# Lecture Notes: Reading a Nanobody Interface Change by Change

The target is an Immunity protein 63 domain-containing protein from Alphaproteobacteria, and the chain shown may be one domain of it. The binder is a nanobody, a single antibody domain of 118 residues. Both are numbered sequentially along the chains shown, so the nanobody numbers do not follow an antibody scheme.

Target sequence: MMQNLLENDPVKEALEAFGLTLTPFRLSANSAQLGWSFDVNNATFVYRWEGETEVIIIEYRQNKNQTGMRNPFVEFVWFLDFLADSKFNLTTISGAVHPLEREEGLSEGLGQDRIIRYYKFLGAEAGGIEWVARKMKLNVATYRQRNQKRIPPTALPQSRKPLAKP

Starting nanobody: QVQLVESGGGLVQPGGSLRLSCVDSRSIANYLAVNWYRQAPGKERELVAALIFFGSTNYADSVKGRFTISRDNAKNTVYLQMRDLKPEDTAVYYCNLESPSRGGRSPWGQGTQVTVSS

This is the structural model for those sequences.
């Protein structure tokens, strides 16, 4: 009998302990829950814990109201560093890259190709195409070895504050 | 317009098995999820099982361990394997596809009747 992985998600528990609010994610109101959604600064994540050794990042986006010039992958790297903590015992972090239409009127700052290239820059490999989604696979042990100094993160990533004006 | 055809229902004794099929004549490659719902007379349609891209699955608590959703991409077919059937599983079963567009969803088909009785 398979456990309810959405209810017994250790990643969700740790994100909540970090002070984040997680909400169920569904494609539509009457559909299955695909995973959990949370925000960090102006970024939104959707993810699913797949059991003992794998997490899938279903969606990552930056909202268009970010201020100033900033690397749009700062929050993304933070979440990878968070997941790479040995306490989760993960072997793989997978990313789904899909043409899911987002909210109308939002900036399209991060397209599929840019996200795929960034996964590859971080050491991920292509894991195939399933339906309309492309899968990227990141080996956690290799990622942790390359990035030991910042794993695990001790704080949320900082957002830029607007300069105060007299 | 997509037309889904559900099949494989029938009359079965308690403890029996059935395998439902959901076929889309066009292609399921343009969808992110496939859901099976059921509706008993006088009750609301309820989600029973979902197959999500990359093979993730969700099941209603009442069917966990007894039902398995799967797909065959070569045949554009999604299956619901039902084992250890109970009278409470008696319902019309429907499949439904969800597209990448927000709120996009295939029209409901006619469904397939499953009846579990001795």
């Amino acid at each position: 009998m398979m456990q309810n992985l959405l209810e017994n998600d250790p990643v969700k528990e740790a994100l909540e302990a970090f002070g984040l609010t997680l909400t169920p994610f569904r494609l539509s109101a009457n559909s299955a829950q695909l995973g959990w959604s949370f925000d960090v600064n102006n970024a939104t994540f959707v993810y699913r814990w797949e059991g003992e050794t794998e997490v899938i990042i279903i969606e990552y986006r930056q909202n268009k109201n970010q201020t100033g010039m900033r690397n749009p992958f700062v929050e993304f790297v933070w979440f990878l560093d968070f997941l790479a903590d040995s306490k989760f015992n993960l072997t793989t972090i997978s990313g789904a890259v899909h043409p899911l239409e987002r909210e109308e009127g939002l900036s399209e700052g991060l397209g599929q190709d840019r996200i795929i290239r960034y996964y590859k820059f971080l050491g991920a490999e292509a894991g195939g195409i399933e339906w309309v989604a492309r899968k990227m696979k990141l080996n956690v042990a290799t990622y942790r070895q390359r990035n030991q100094k910042r794993i695990p993160p001790t704080a949320l990533p900082q957002s830029r504050k607007p300069l105060a004006k007299p | 317009q997509v037309q889904l055809v559900e099949s494989g229902g029938g009359l079965v004794q308690p403890g029996g098995s059935l395998r439902l099929s959901c076929v889309d004549s066009r292609s399921i490659a343009n969808y992110l999820a496939v859901n099976w719902y059921r509706q008993a007379p006088g009750k609301e349609r309820e989600l029973v099982a979902a197959l999500i891209f990359f093979g993730s699955t969700n099941y209603a608590d009442s069917v966990k361990g007894r039902f398995t959703i799967s797909r065959d991409n070569a045949k554009n077919t999604v299956y619901l394997q039902m084992r250890d059937l109970k009278p409470e599983d008696t319902a019309v079963y429907y499949c439904n596809l969800e597209s990448p567009s927000r709120g996009g969803r295939s029209p409901w088909g006619q469904g397939t009747q499953v009846t579990v009785s001795s």

Everything said here about structure or binding comes from computation; none of it has been measured.

The target site mixes greasy and charged ground. Target I56, I58, A96 and A133 offer a hydrophobic surface, with target W131 and V132 beside them and L27 and L34 also within the binder's reach. Around these sit charged target residues: R48, E50, E59, E130 and K135. In the starting model, CDR2 of the nanobody covers much of this surface, CDR1 meets W131 and V132, and CDR3 reaches target L27, S28, S31 and L100. Framework R71 adds a salt bridge to target E130.

Each mutant below is compared with the reference, meaning the best-ranked design at that point. The starting nanobody is the first reference.

## 1. I52E

I52 lies in CDR2, where its side chain packs on target L34. The change puts a negatively charged side chain in its place.

The mutant ranks far worse in the prediction, and the reference stands. The model no longer places the binder with confidence, so there are no new contacts to read. A likely reason is that a charged group is poorly suited to a spot that had paired two greasy side chains.

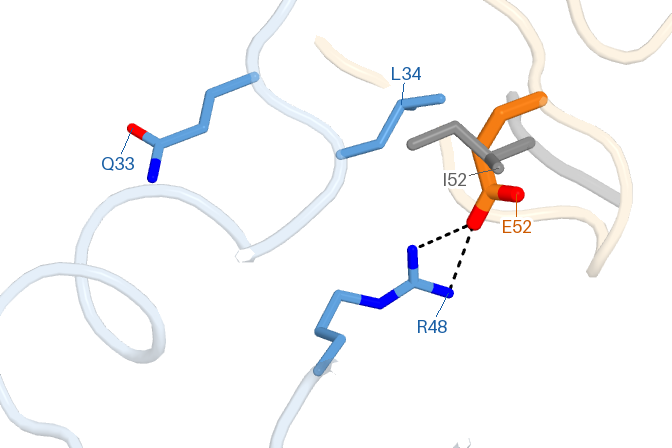
Close-up of I52E with target Q33, L34 and R48; the old side chain is gray, the new one orange and the target's residues blue. These views use one predicted model apiece and draw its polar contacts as dashes; some don't hold up in repeat predictions, and the text doesn't count them.

## 2. N30T/Y31K

Both changes are in CDR1. N30 makes only slight contact with target V132, while Y31 lays its aromatic side chain against target W131.

The modelled interface deteriorates and the reference is kept. Neither new residue has a reliable predicted position. Lysine lacks the aromatic ring that Y31 offers to W131, which may matter, but the two changes are not separated here.

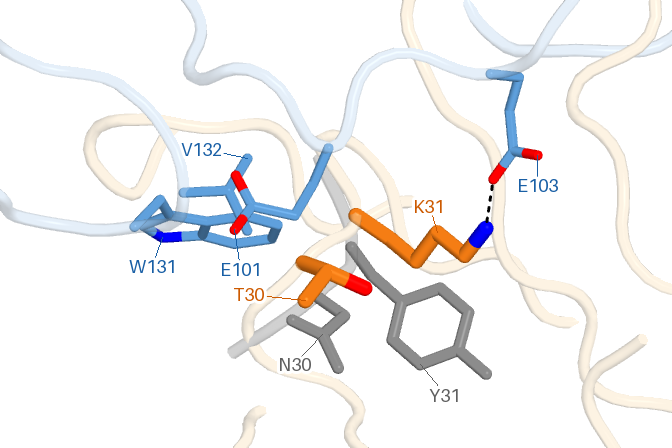
Close-up of N30T/Y31K with target E101, E103, W131 and V132.

## 3. V34R/I52L/E98R

This mutant touches all three CDRs. V34 in CDR1 packs on target W131, and I52 in CDR2 packs on target L34. E98 in CDR3 packs on target L27 and hydrogen-bonds to target S28 and S31.

It falls far behind in the prediction, so the reference does not move. The binding pose is too uncertain to assign contacts. I52L is a mild swap of one greasy residue for another, so the two new arginines, which bring charge to V34 and reverse it at E98, are the likelier problem. The trial cannot say which.

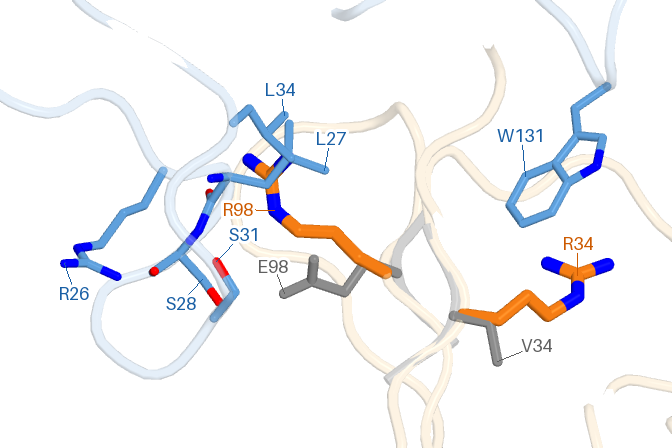
Close-up of V34R and E98R, with the mutant laid onto the earlier design's pose, and target R26, L27, S28, S31, L34 and W131.

## 4. F54A

F54, in CDR2, packs on target I56, A96, E130, A133 and K135, and its backbone hydrogen-bonds to target E130. Alanine keeps the backbone but removes the ring.

The mutant ranks worse, and the reference remains in place. No dependable pose comes back from the model. With the rest of the interface unchanged, the lost hydrophobic bulk is a reasonable explanation.

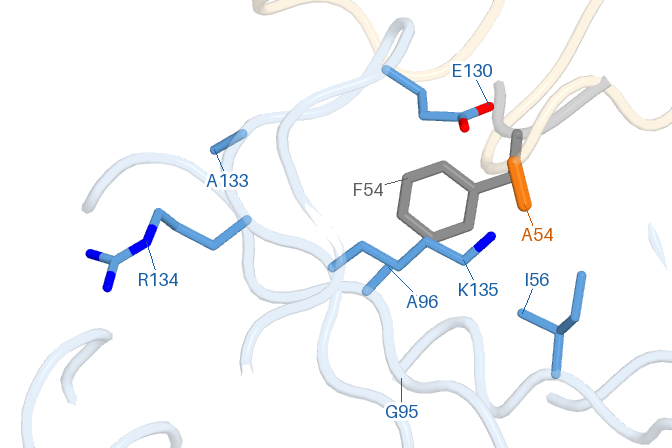
Close-up of F54A with target I56, G95, A96, E130, A133, R134 and K135.

## 5. N30M/L32G

Here CDR1 changes at two places. N30 brushes target V132, and L32 packs on target L27 and V132. The mutant has a longer hydrophobic side chain at 30 and no side chain at 32.

It comes out behind in the prediction; the reference is unchanged. The modelled placement is again unreliable. Glycine cannot replace the greasy contact made by L32, which probably counts against the pair, though N30M is not tested alone.

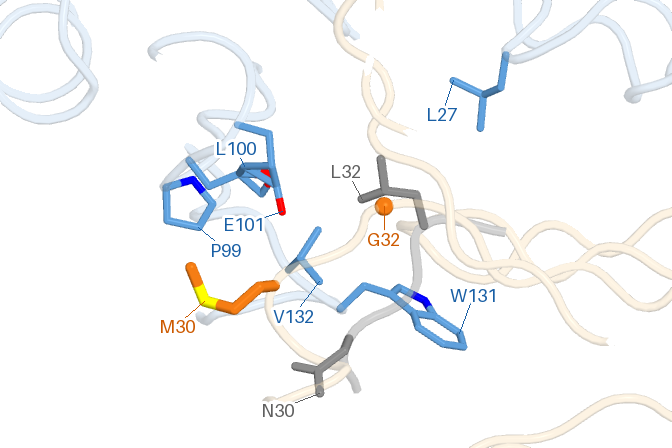
Close-up of N30M/L32G with target L27, P99, L100, E101, W131 and V132.

## 6. I28L/G55K

I28 in CDR1 has only a marginal contact with target W131, and G55 in CDR2 has a similarly light one with target E130. The first change reshapes a greasy side chain; the second adds a long, positively charged one.

The modelled interface gets worse, so neither change is carried forward. The model settles on no trustworthy pose. Lysine might have been expected to suit the acidic E130, and the light contacts of the old residues do not explain the result.

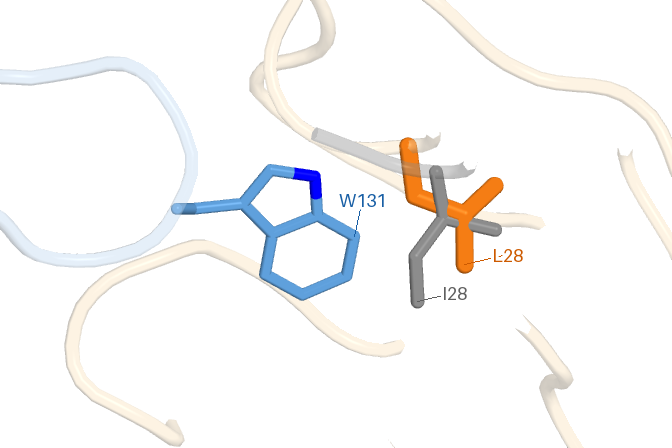
Close-up of I28L with target W131.

## 7. L51Q

L51, in CDR2, packs on target W131. Glutamine is of similar size but polar.

This mutant ranks worse than the reference, which stays. Its predicted position on the target is not secure enough to list contacts. Since size is nearly kept, the likely cost is polarity against the broad hydrophobic face of W131.

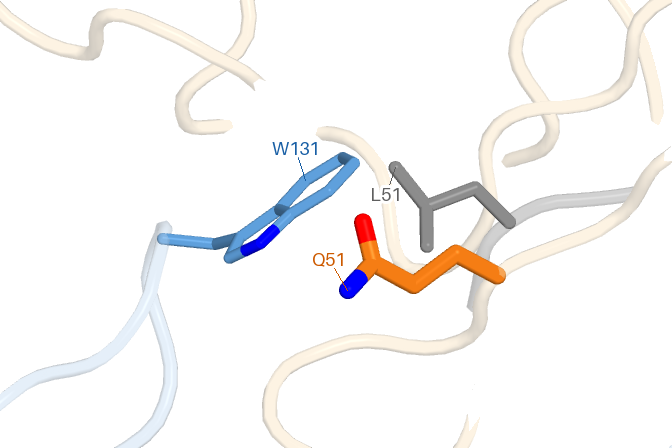
Close-up of L51Q with target W131.

## 8. L51M/G55S

L51 is again the residue packing on target W131, now changed to another hydrophobic side chain. G55, lightly touching target E130, gains a small polar one.

The pair comes out behind in the prediction, and the reference holds. The new pose is not confidently modelled. Both substitutions look mild, and the contacts do not show which one does the harm.

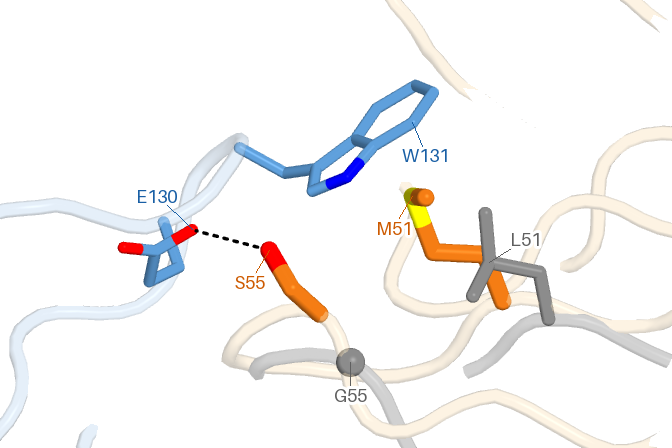
Close-up of L51M/G55S with target E130 and W131.

## 9. F53Y/P100R

F53 in CDR2 packs on target I58, A96 and A133. P100 in CDR3 packs on target L100 and shares a backbone-to-backbone hydrogen bond with target E101. The changes add a hydroxyl to the ring at 53 and a long positive side chain at 100.

The modelled interface improves, and this mutant becomes the new reference, carrying both changes forward. Y53 keeps the old packing and adds target W131. R100 forms a salt bridge with target E59, although it also lies near the like-charged target R61. Some contacts with target R48 are lost, from S56 and the backbone of T57. The new pairing of opposite charges is a plausible gain, but the two changes arrive together and cannot be credited separately.

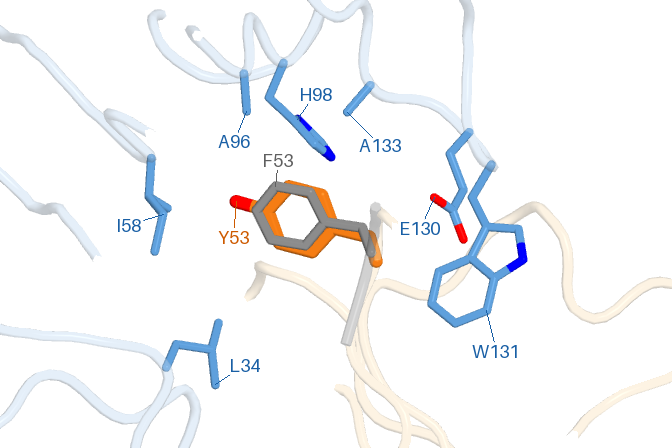
Close-up of F53Y with target L34, I58, A96, H98, E130, W131 and A133.

## 10. V34M

V34, in CDR1, packs on target W131. Methionine is also hydrophobic, but longer and more flexible.

The mutant ranks better and becomes the reference, so M34 is carried forward. M34 still packs on W131. Elsewhere the model loses a few contacts: L32 with target H98, F54 with target A133, and the G55 backbone hydrogen bond to target E130. The contact list therefore does not account for the predicted gain; a fuller fit against W131 is only a possibility.

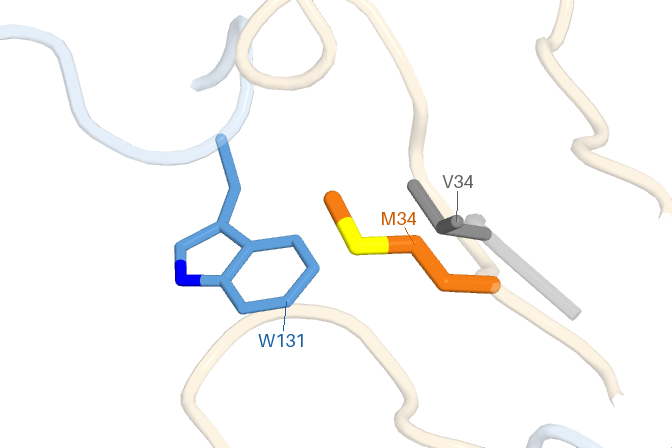
Close-up of V34M with target W131.

## 11. L51I/F54K

In the current reference, L51 packs on target W131, and F54 packs on target I56, A96, W131 and K135. The changes reshape the first side chain and turn the second into a positive one.

The mutant ranks far worse, leaving the reference as it was. I51 now only grazes W131. K54 gains a salt bridge with target E54 and still packs on I56, but it sits close to target K135. Repulsion between the two lysines and the lost aromatic surface may outweigh the new salt bridge, with L51I a possible contributor.

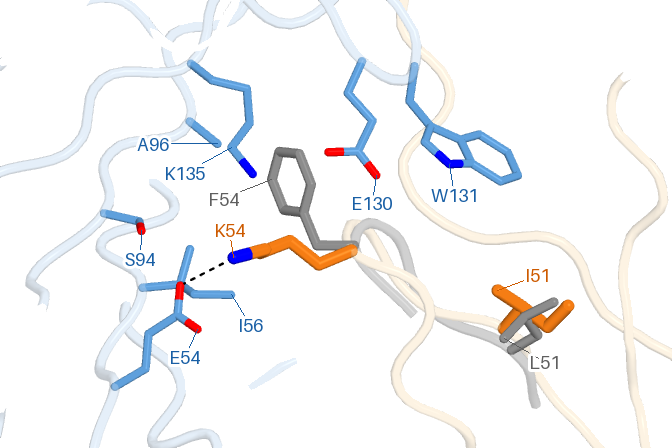
Close-up of L51I/F54K with target E54, I56, S94, A96, E130, W131 and K135.

## 12. A29L/Y31K/L32G

Three CDR1 residues change together. A29 lightly touches target W131 and V132, Y31 lightly touches W131, and L32 packs on target L27.

The prediction puts this mutant far behind, and the reference is retained. L29, K31 and G32 all make only slight contact with W131, V132 or both. R100 now packs on L27, yet the S56 hydrogen bond to target R48 and the R105 hydrogen bond to target S31 disappear. Losing the greasy side chain of L32 is a likely part of the cost, but the trio is not separated.

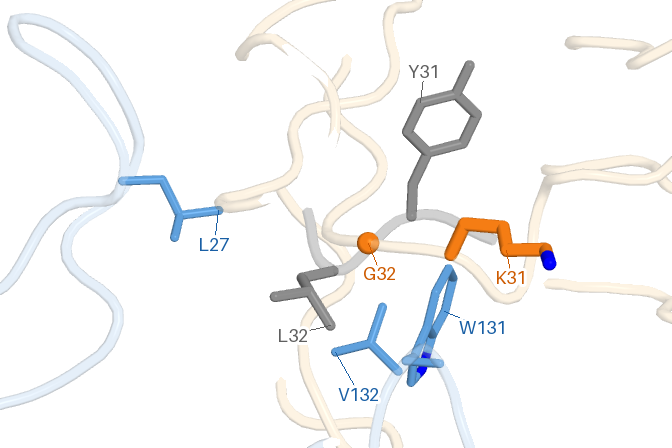
Close-up of Y31K and L32G with target L27, W131 and V132.

## 13. E98R/R100P

Both changes are in CDR3. E98 packs on target L27 and hydrogen-bonds to target S31. R100 makes salt bridges with target E59 and E101 and packs on target H98; proline is the residue the starting design had there.

The mutant ranks far worse, and the reference keeps both E98 and R100. The model offers no firm pose. Proline cannot form the salt bridges of R100, which may be one cause, while the charge reversal at 98 may be another.

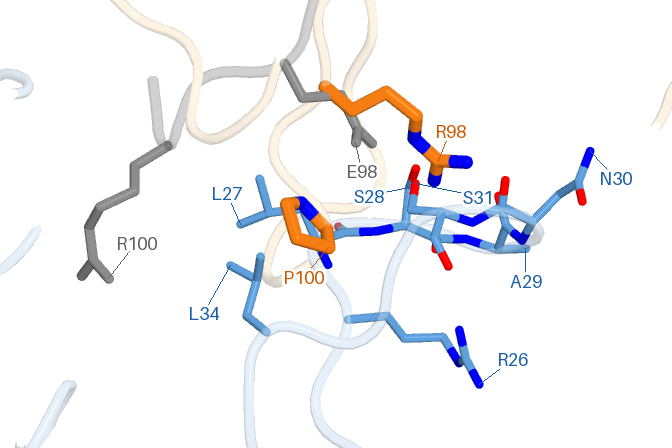
Close-up of E98R/R100P, with the mutant laid onto the earlier design's pose, and target R26, L27, S28, A29, N30, S31 and L34.

## 14. F54T

F54 still packs on target I56, A96, W131 and K135. Threonine is smaller, with a hydroxyl.

On its own, this change ranks worse, and F54 stays in the reference. T54 packs only on I56, while its backbone hydrogen-bonds to K135. Other residues gain contacts, including the Y53 side chain with the backbone of target I58, but L51 loses its packing on W131. The smaller side chain probably leaves too little hydrophobic contact in this setting.

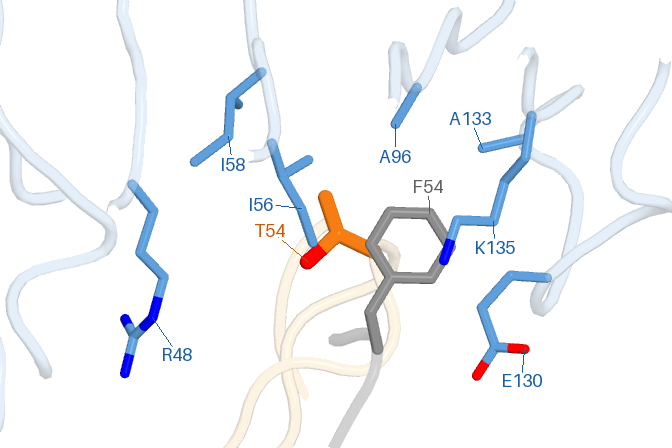
Close-up of F54T with target R48, I56, I58, A96, E130, A133 and K135.

## 15. F54Y

The same F54 contacts are at stake, but tyrosine keeps the ring and adds a hydroxyl.

The mutant comes out behind in the prediction, so the reference continues with F54. Y54 hydrogen-bonds to the backbone of target L34 and packs on target R48, I56, I58 and A96. T57 and N58 gain hydrogen bonds, whereas S56 loses its own to R48. Counting contacts would not predict this decline, and they do not explain it.

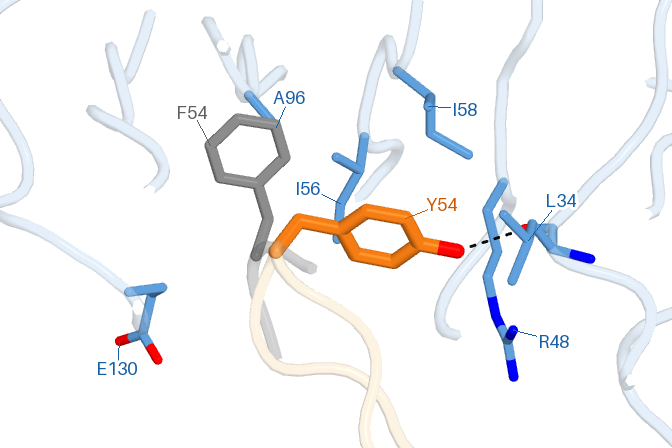
Close-up of F54Y, with the old binder laid onto the new pose, and target L34, R48, I56, I58, A96 and E130.

## 16. L32V

L32, in CDR1, packs on target L27. Valine is a shorter hydrophobic side chain.

The two designs rank about level, and the reference keeps L32. V32 touches target L27, W131 and V132 only lightly. Its retained greasy character may be why so little changes in the prediction.

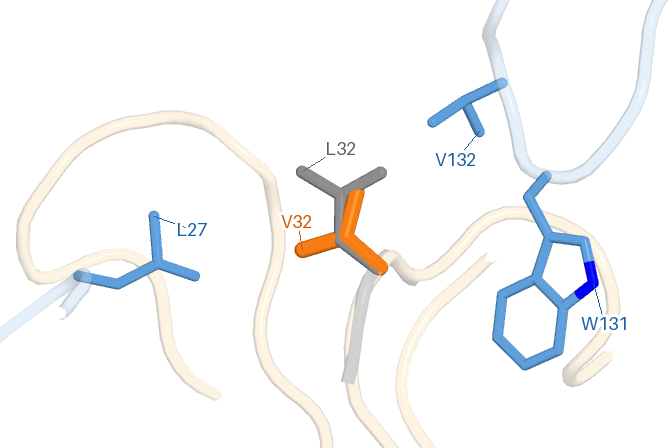
Close-up of L32V with target L27, W131 and V132.

## 17. I52W/F54T/N58D

All three changes are in CDR2. I52 packs on target L34, F54 packs on target I56, A96, W131 and K135, and N58 barely meets target L6 and Q33.

The mutant ranks better and becomes the reference, with all three changes carried forward. The predicted pose shifts. W52 packs on target L27, A32 and L34; T54 packs on I56, I58 and A96, with a backbone hydrogen bond to K135; D58 packs on target M1 and forms a salt bridge with target R48. The larger hydrophobic surface at 52 and the opposite charge at 58 may together make T54 acceptable, but the trial does not divide the credit.

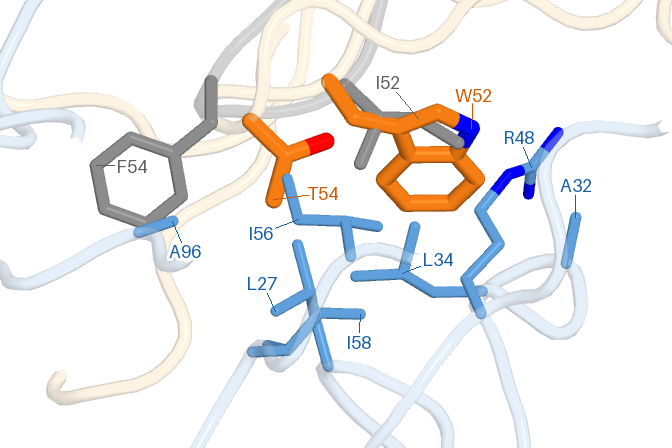
Close-up of I52W and F54T, with the old binder laid onto the new pose, and target L27, A32, L34, R48, I56, I58 and A96.

## 18. L32Y/G55R

L32 packs on target L27, and G55 lightly touches target E130. The changes place an aromatic ring at 32 and a long positive side chain at 55.

The modelled interface deteriorates, and the reference stays. Y32 packs on L27 and V132, and R55 forms the expected salt bridge with E130. However, T54 loses its packing on A96 and its backbone hydrogen bond to K135, and the T57 backbone loses its hydrogen bond to R48. The local gains may cost the neighboring CDR2 contacts more than they return.

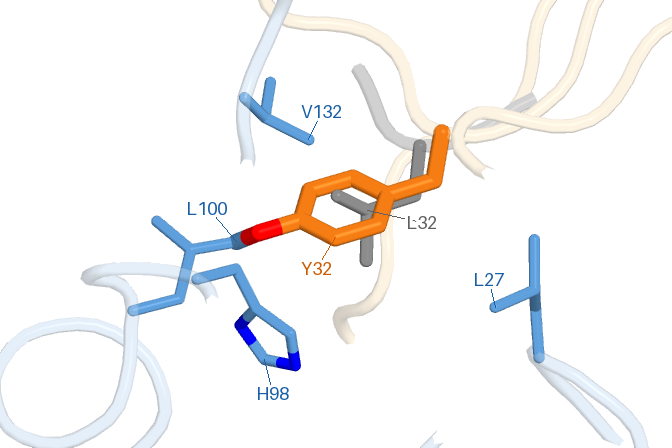
Close-up of L32Y with target L27, H98, L100 and V132.

## The design that remains

The best-ranked design is the mutant from section 17. It carries V34M, I52W, F53Y, F54T, N58D and P100R, and is predicted to be far better than the starting nanobody.

Final nanobody: QVQLVESGGGLVQPGGSLRLSCVDSRSIANYLAMNWYRQAPGKERELVAALWYTGSTDYADSVKGRFTISRDNAKNTVYLQMRDLKPEDTAVYYCNLESRSRGGRSPWGQGTQVTVSS

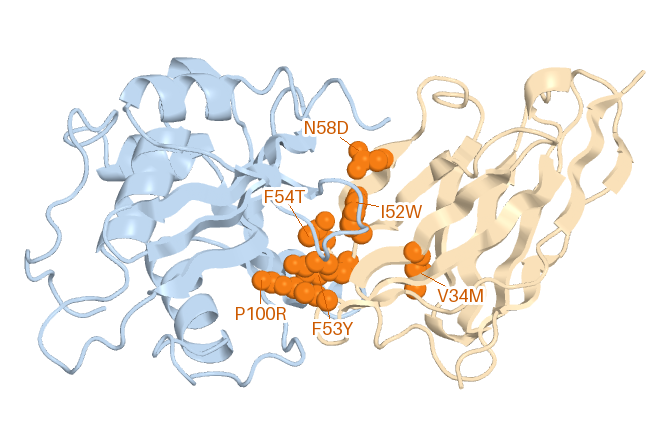
The whole final complex, with the target pale blue, the binder pale orange and the side chains that differ from the start shown as orange spheres.

## What this target wants from a binder

The predictions favor a greasy CDR2 core. Position 52 should be hydrophobic, and a large tryptophan works in the final combination beside target L27, A32 and L34; glutamate there is strongly disfavored. Leucine is the best residue tried at 51, against target W131. Position 54 depends on its surroundings: alanine, threonine and tyrosine each rank worse when they alone replace phenylalanine, yet threonine belongs to the best design alongside W52 and D58. A lysine at 54, near target K135, appears only in a losing pair.

In CDR1, methionine at 34 is the clearest single gain, beside W131. Position 32 tolerates leucine or valine, while glycine appears only in losing combinations. Y31 is best left alone, since lysine there also appears only in losing groups.

Charge should be matched to its partner. Arginine at 100 can meet target E59, and aspartate at 58 can meet target R48, though both arrive in combinations. Keep E98, because arginine there features only in mutants that rank far worse, and keep framework R71, which pairs with target E130. Leave G55 as glycine: lysine, serine and arginine all occur in losing pairs, and even a modelled salt bridge to E130 does not rescue the last. A new contact is worth having only if the surrounding interface survives it.